Nanobody mutations against pyocin activator protein PrtN

Target, pyocin activator protein PrtN: MKIDTATALLIKYQTPTPLLTEVAQQYFPHIAERELKGRAARQDLPFPVFKIDKSKKAPYYVHLSALAAWIDKQQKAAENDFSAFS

Starting nanobody, numbered sequentially along the chain: QVQLQESGGGLVQAGGSLRVSCAASGRSIRSLIVAWFRQAPGKEREFLAAMLLFDNTSYGDSVRGRFTISRDYAKNSVDLQLDGLRPEDTAVYYCAAQALPLDAGSSRRKLYWGQGTQVTVSS

Co-folded model of the target and the binder:
Amino acid sequence: MKIDTATALLIKYQTPTPLLTEVAQQYFPHIAERELKGRAARQDLPFPVFKIDKSKKAPYYVHLSALAAWIDKQQKAAENDFSAFS
Amino acid sequence: QVQLQESGGGLVQAGGSLRVSCAASGRSIRSLIVAWFRQAPGKEREFLAAMLLFDNTSYGDSVRGRFTISRDYAKNSVDLQLDGLRPEDTAVYYCAAQALPLDAGSSRRKLYWGQGTQVTVSS
């Protein structure tokens, strides 16, 4: 009936490991790229990110399955909050 | 950061239909979870419907089957189609939105409210 979140993300990004900056543009457009990279470097994001190359200039990537799990958790919490407001 | 503006309310005869819209500015609706509520005089606010990410929807029991929530990406809005309206549906209709937080924990999500739009259903 509904496509699960991980499948939907895979269809959208065509890779199980998209760039962090592409994901953030879609879901966290309010966070400046410099702040996002800083959080990634400190491991201060609620989902894991990684580099393929150790260089400081190398981009960060996201595992879609981990991102999907985090999104599902936030949506369930928001749904519960909305229901509690009635 | 995020501002919501409702529109589309008005006066309608019983059995009629209206479409109310919740236009967001400051952020794409793709990154928002948007819900519709209503409040009639002397009553508590009632949850009607939510548009979750990836087109998932949730409906309150009292309106299931009569109201339909949808997105309009071109207008950056979340709309609620109100069908089969009854005098009991007379209320101010509000939208609310939550943005996904980067921080863990649901208690820290920021909530944004619109100003409301009046729907009046005459018998």

All structures and effects here are computed, and none was measured by experiment.

Trial 1. Carrying alanine 35 to histidine in CDR1, the binder is predicted to bind worse than the template, the best design so far and at this point the starting sequence. Ala35 lies against the target's Phe82, and the mutant has no reliable bound structure. A polar ring may be too bulky for the space a methyl group fills.

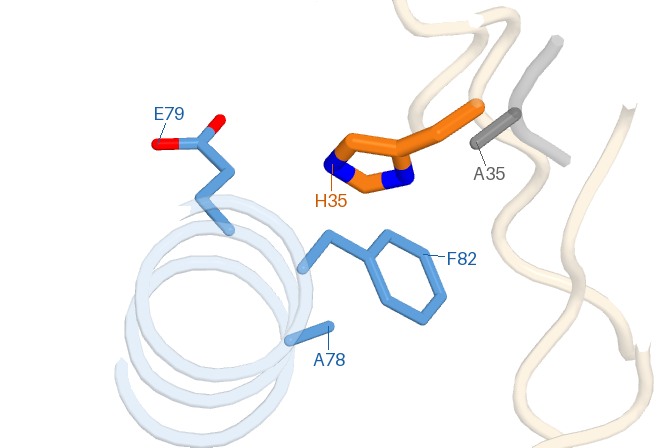
Alanine 35 to histidine near target Ala78, Glu79 and Phe82, with the old side chain gray, the new one orange and the target's residues blue. Dashes in these pictures mark polar contacts in a single prediction; the text counts only contacts that most of the models share.

Trial 2. Grafting leucine 53 to arginine onto the template loosens its predicted grip. This CDR2 leucine contacts the target's Ile71 and Gln75, and its backbone hydrogen-bonds to Gln75. The mutant cannot be placed with confidence, perhaps because a long, charged side chain suits the nonpolar surface of Ile71 poorly.

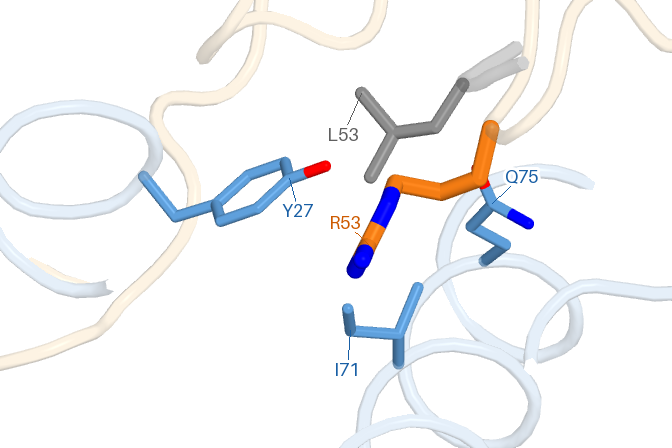
Leucine 53 to arginine, laid onto the template's pose, near target Tyr27, Ile71 and Gln75.

Trial 3. Isoleucine 33 to tryptophan in CDR1 is a predicted loss for binding. Ile33 rests on Ala78 and Phe82, along one face of a target helix. The model finds no dependable arrangement with tryptophan, whose large, rigid indole may crowd that face.

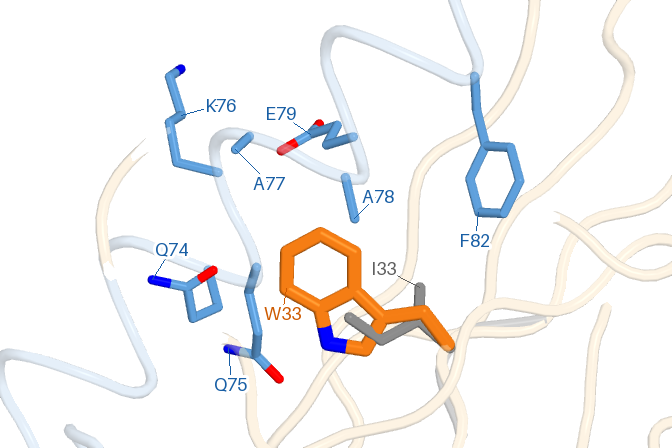
Isoleucine 33 to tryptophan, laid onto the template's pose, near target Gln75, Ala78 and Phe82.

Trial 4. Asparagine 56 to valine with proline 101 to phenylalanine, against the template: weaker, as computed. In the template, CDR2's Asn56 only grazes the target's Gln75, while CDR3's Pro101 sits against the target's Gln74. The mutant's placement is uncertain. Losing the proline could relax the loop's shape, but the two mutations cannot be separated.

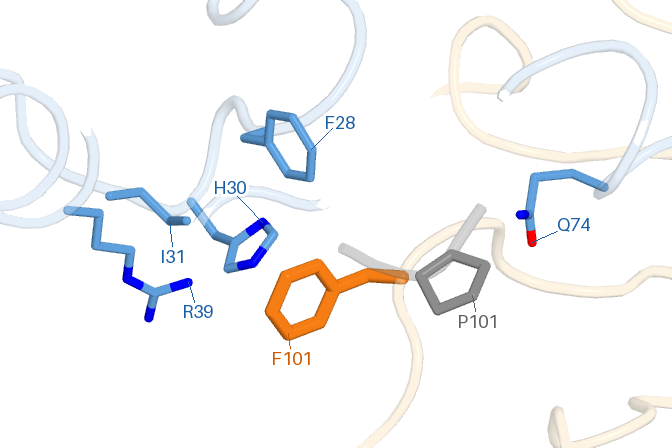
Proline 101 to phenylalanine near target Phe28, Arg39 and Gln74.

Trial 5. Predicted affinity following serine 106 to glutamine decreases. This CDR3 serine has no lasting contact with the target, yet the mutant yields no trustworthy complex. The contacts do not explain the result.

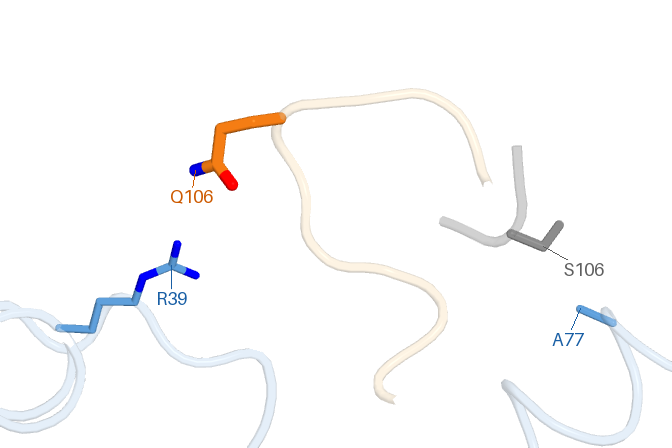
Serine 106 to glutamine, laid onto the template's pose, near target Arg39 and Ala77.

Trial 6. Carrying leucine 52 to tyrosine and serine 58 to arginine, both in CDR2, the binder is predicted to bind better than the template. Leu52 touches only the target's Glu79, whereas the tyrosine spreads over Gln75, Ala78, Glu79 and Phe82. Arg58 turns the serine's hydrogen bond with Glu79 into a salt bridge, and the binder's Ala104 gains contact with the target's Asp44. Broader coverage of the helix and a matched charge could each contribute. Both mutations enter the template.

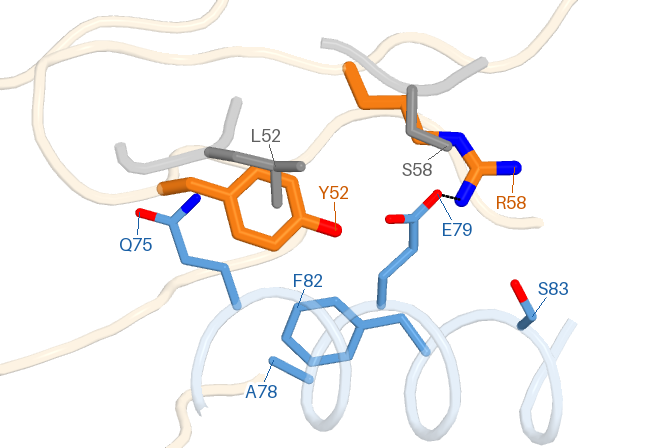
Leucine 52 to tyrosine and serine 58 to arginine near target Gln75, Ala78, Glu79 and Phe82.

Trial 7. Grafting leucine 102 to phenylalanine onto the template improves its modelled grip. The CDR3 leucine reaches the target's Phe28 and Ile31. Phenylalanine keeps both and adds Leu36, Arg39 and Leu45, so the larger ring appears to fill a mostly hydrophobic pocket more completely. Phe102 is carried forward.

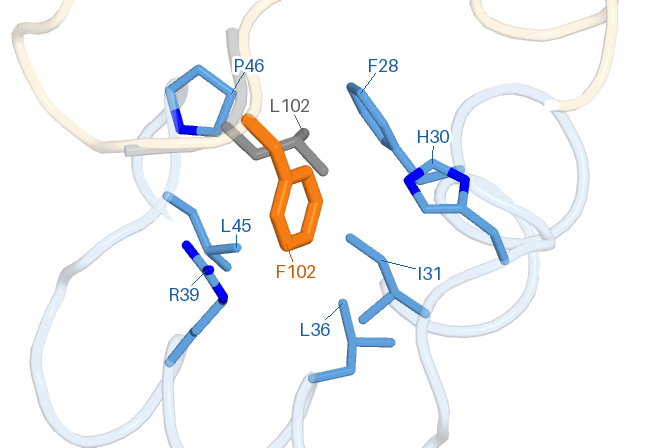
Leucine 102 to phenylalanine near target Phe28, Ile31, Leu36, Arg39 and Leu45.

Trial 8. Serine 28 to threonine in CDR1 is a computed loss for binding. Either residue touches the target's Pro29, but with threonine the binder's Arg30 loses its hydrogen bond to the target's Gln26 and its own contact with Pro29. The added methyl group may shift the loop. Ser28 stays.

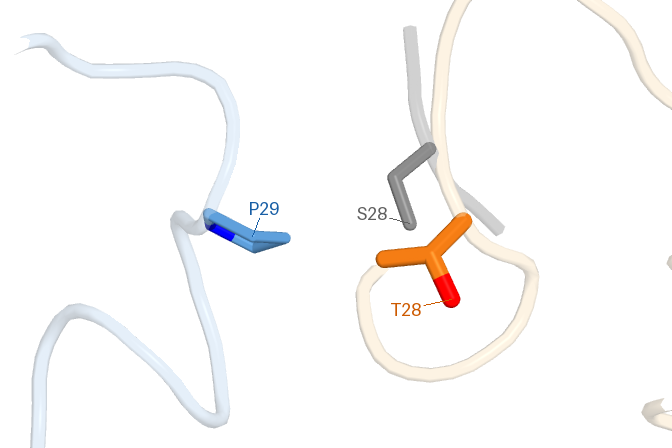
Serine 28 to threonine beside target Pro29.

Trial 9. Glutamine 98 to arginine, aspartate 103 to histidine and leucine 111 to tyrosine, all in CDR3, against the template: stronger, by prediction. Asp103 forms a salt bridge with the target's Arg39 but lies close to the like charge of its Asp44. Histidine contacts and hydrogen-bonds to both, plausibly relieving that repulsion. Arg98 gives up the glutamine's contacts with target Ala78, Asp81 and Phe82 for a hydrogen bond to Gln74. Tyr111 keeps the leucine's contact with target Phe85, adds Asp81 and Phe82, and takes over hydrogen bonding to Asp81.

Elsewhere, the binder's Phe47 gains a backbone hydrogen bond to the target's Ser86 as Phe37 loses touch with that residue. The binder also loses Arg58's salt bridge to Glu79 and Arg109's hydrogen bond to Gln74. The gain belongs to the three mutations together, and all join the template.

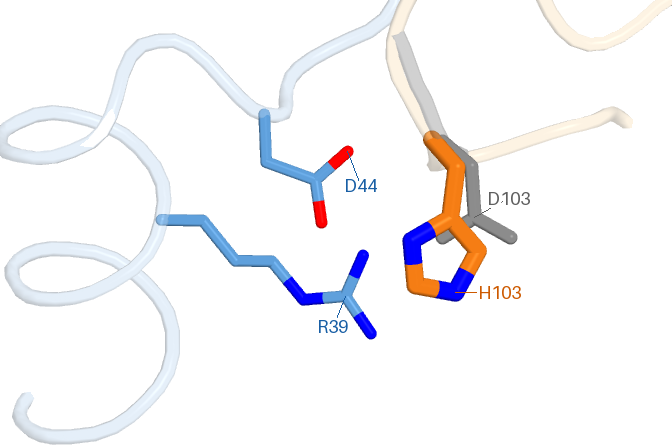
Aspartate 103 to histidine near target Arg39 and Asp44.

Trial 10. Predicted affinity following tyrosine 52 to serine and asparagine 56 to glycine decreases. Serine barely reaches the target's Gln75 and abandons Ala78, Glu79 and Phe82, while glycine removes the hydrogen bond that Asn56 now makes to Gln75. The binder's Ile33 and Arg98 pick up contacts with target Gln75 and Gln74, respectively, but these apparently cannot replace what the two CDR2 side chains supply.

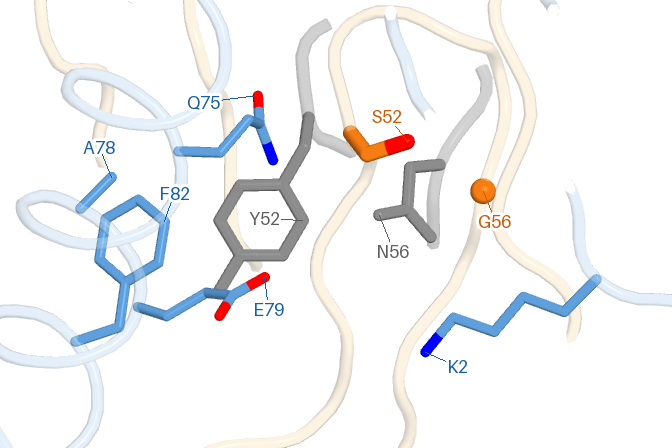
Tyrosine 52 to serine and asparagine 56 to glycine near target Gln75, Ala78, Glu79 and Phe82.

Trial 11. Carrying leucine 53 to isoleucine, the binder is expected to bind about like the template. Both isomers lie on the target's Tyr27 and Ile71, and isoleucine also reaches Gln74. The binder's Arg58 regains its salt bridge with target Glu79 but nears the like charge of Lys2, and its Arg109 leaves target Ala77. Taken with the arginine trial, this suggests that position 53 needs a medium-sized nonpolar side chain, with some freedom of shape. Leu53 stays.

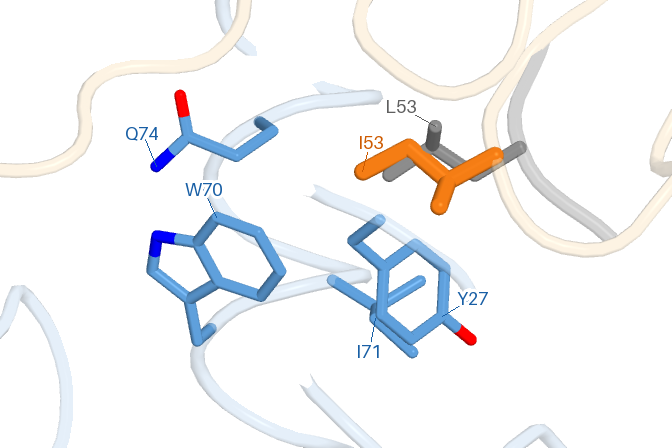
Leucine 53 to isoleucine near target Tyr27, Ile71 and Gln74.

Trial 12. Grafting alanine 35 to threonine and phenylalanine 102 to lysine onto the template greatly loosens its predicted grip. Lys102 keeps contact with the target's Phe28 and Arg39, including a backbone hydrogen bond to the latter, but loses Ile31 and brings a positive charge close to Arg39. Thr35 still touches the target's Phe82, though the binder's Ile33 and Phe47 no longer do, and its Arg27 leaves the target's His30. Two hydrophobic patches seem disturbed at once, and the share due to each mutation is unknown.

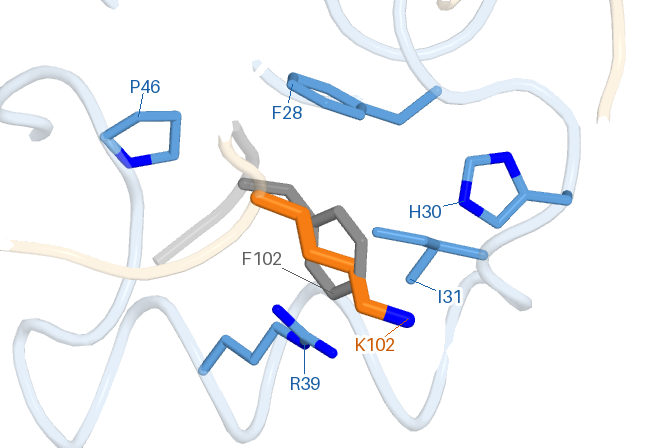
Phenylalanine 102 to lysine near target Phe28, Ile31 and Arg39.

Trial 13. Serine 31 to glycine with arginine 98 to serine is a modelled loss for binding. CDR1's Ser31 hydrogen-bonds to the backbone of the target's Tyr27 and Arg98 to its Gln74, and neither shorter replacement keeps that bond. The binder also loses Arg30's bond to target Gln26 and His103's packing against Asp44. Its Arg109 steps in at Gln74 and its Arg58 pairs with Glu79, which appears too little to compensate.

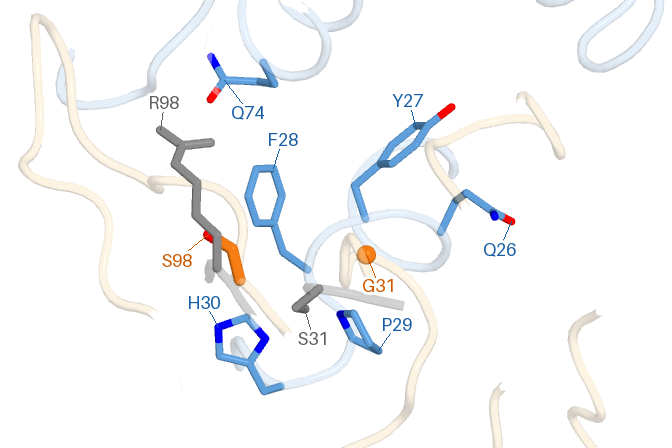
Serine 31 to glycine and arginine 98 to serine near target Gln26, Tyr27 and Gln74.

Trial 14. Arginine 30 to tyrosine with serine 31 to aspartate, against the template: far weaker, as modelled. Arg30 lies along the target's Gln26 and Pro29 and hydrogen-bonds to Gln26, whereas tyrosine only brushes them. Asp31 bonds to the target's His30 instead of the Tyr27 backbone, and the binder's Leu100 loses Tyr27 too. Together the mutations seem to undo CDR1's fit to this stretch of the target.

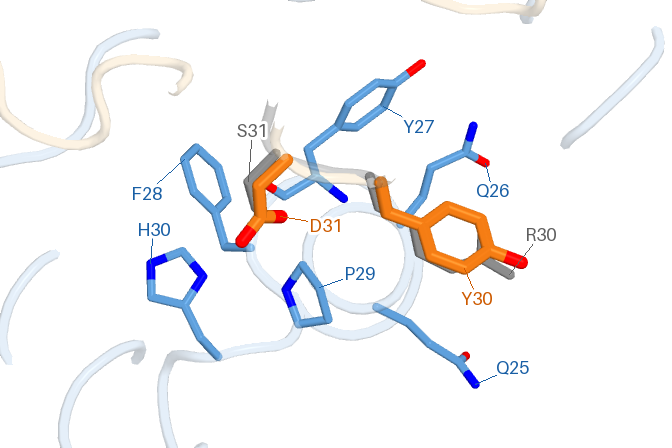
Arginine 30 to tyrosine and serine 31 to aspartate near target Gln26, Tyr27, Pro29 and His30.

Trial 15. Predicted affinity following isoleucine 33 to alanine, alanine 35 to valine and histidine 103 to aspartate decreases sharply. No convincing complex emerges, so only the old contacts can guide an explanation. Ile33 covers the target's Gln74, Ala78 and Phe82, and Ala35 also meets Phe82, so shrinking one and enlarging the other may spoil the fit around that ring. Aspartate 103, tolerated in earlier templates, could restore the repulsion with the target's Asp44. None of the three is isolated.

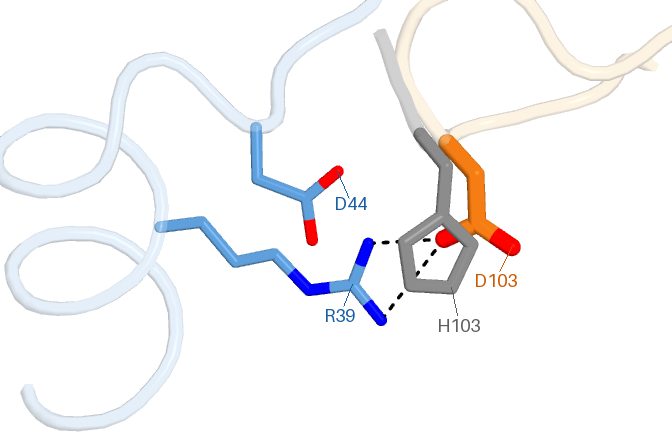
Histidine 103 to aspartate near target Arg39 and Asp44.

Trial 16. Carrying proline 101 to lysine, the binder is predicted to bind worse than the template. Proline sits against the target's Gln74, while lysine only skims Trp70 and Gln74. In CDR1, Arg30 loses its bond to target Gln26 and contact with Pro29, and Ser31 loses its bond to the Tyr27 backbone. New contacts from the binder's Ile33, Arg58 and Arg98 to target Gln75, Glu79 and Ala78 do not offset this. As in the trial that included phenylalanine here, the proline's rigidity may be what is missed.

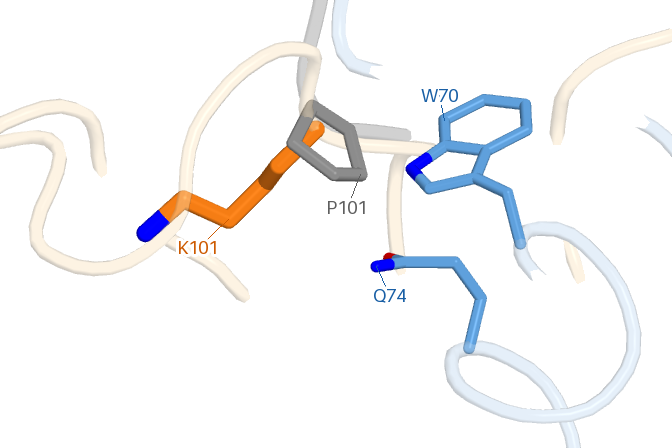
Proline 101 to lysine near target Trp70 and Gln74.

Trial 17. Grafting alanine 99 to valine onto the template improves its computed grip. Neither residue makes a persistent contact with the target, so the contacts offer no explanation. Valine might steady CDR3 from within, though that is conjecture. Val99 is carried forward.

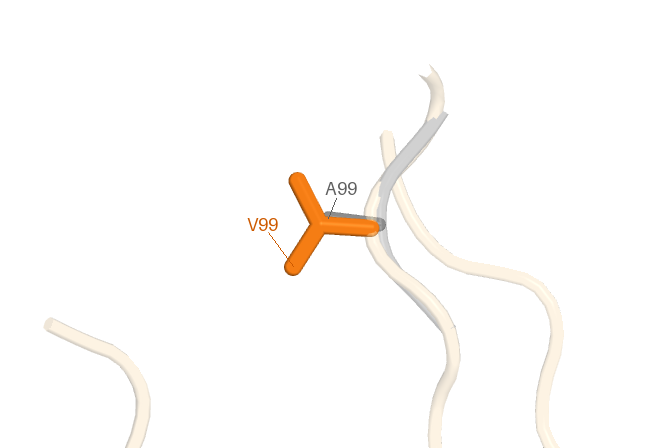
Alanine 99 to valine, with no target residue close enough to be drawn.

Trial 18. Serine 31 to asparagine with tyrosine 52 to glutamate is a large predicted loss for binding. Of the tyrosine's partners on the target, glutamate keeps only Gln75, and it places a negative charge near Glu79. Asn31 bonds to the backbone of target Gln26 instead of Tyr27. The binder's Arg30 loses its packing on Gln26 and Pro29, and its Ile33 trades Gln74 for Gln75. Repulsion and lost aromatic coverage are likely contributors, though the CDR1 mutation may matter too.

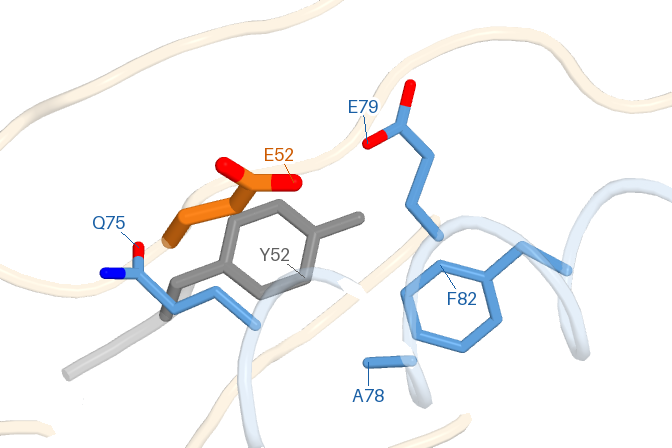
Tyrosine 52 to glutamate near target Gln75, Ala78, Glu79 and Phe82.

The best design overall is the template from trial 17, which differs from the start by Tyr52, Arg58, Arg98, Val99, Phe102, His103 and Tyr111. It is predicted to bind far better than the starting nanobody, with a confidently modelled interface.

Final sequence: QVQLQESGGGLVQAGGSLRVSCAASGRSIRSLIVAWFRQAPGKEREFLAAMYLFDNTRYGDSVRGRFTISRDYAKNSVDLQLDGLRPEDTAVYYCAARVLPFHAGSSRRKYYWGQGTQVTVSS

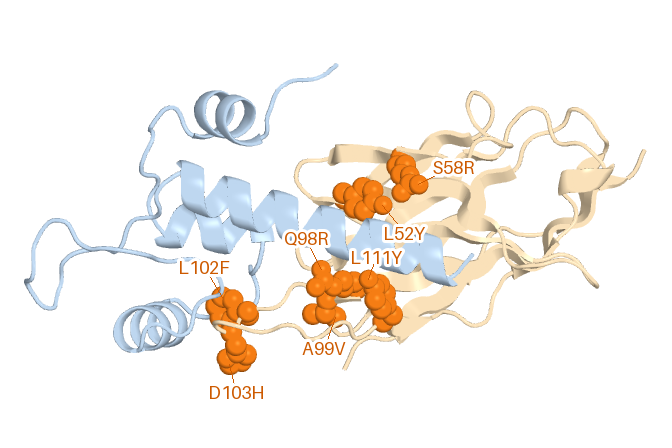
The whole final complex, with the target pale blue, the binder pale orange and the side chains that differ from the start as orange spheres.

The predictions favor a binder that closely covers two hydrophobic areas of PrtN. One is the helix face bearing Ala78, Phe82 and Phe85. It is met by the binder's Ile33, small Ala35 and Ala50, aromatic Tyr52 and Tyr111, and the framework rings of Phe37, Phe47 and Trp113. The other is the pocket of Phe28, Ile31, Leu36 and Leu45, where phenylalanine at binder position 102 outperforms leucine. Between them, the target's Tyr27 and Ile71 accept leucine or isoleucine at position 53, and the binder's Leu100 spans Tyr27, Phe28, Trp70 and Gln74. Within CDR3, the predictions prefer proline at 101 and valine at 99.

Around these areas, the favored design supplies matched polar partners: His103 for the target's oppositely charged Arg39 and Asp44, Arg98 for Gln74, Asn56 for Gln75, Arg109 and Tyr111 for Asp81, and Ser31 for the Tyr27 backbone, with Arg30 lying along Gln26 and Pro29. Arg58's salt bridge to the target's Glu79 comes and goes and is absent from the final model. Many of these residues were tested only in combination, and some not at all, so their individual worth is uncertain.

The predictions argue against extra bulk at binder positions 33 and 35, a positive charge at 53 or 102, a negative one at 52 beside the target's Glu79, and trimming side chains that cover the helix or make hydrogen bonds. Even modest mutations at the binder's Ser28 and Ser106 are predicted to cost affinity, so a position with little target contact is not necessarily free to change.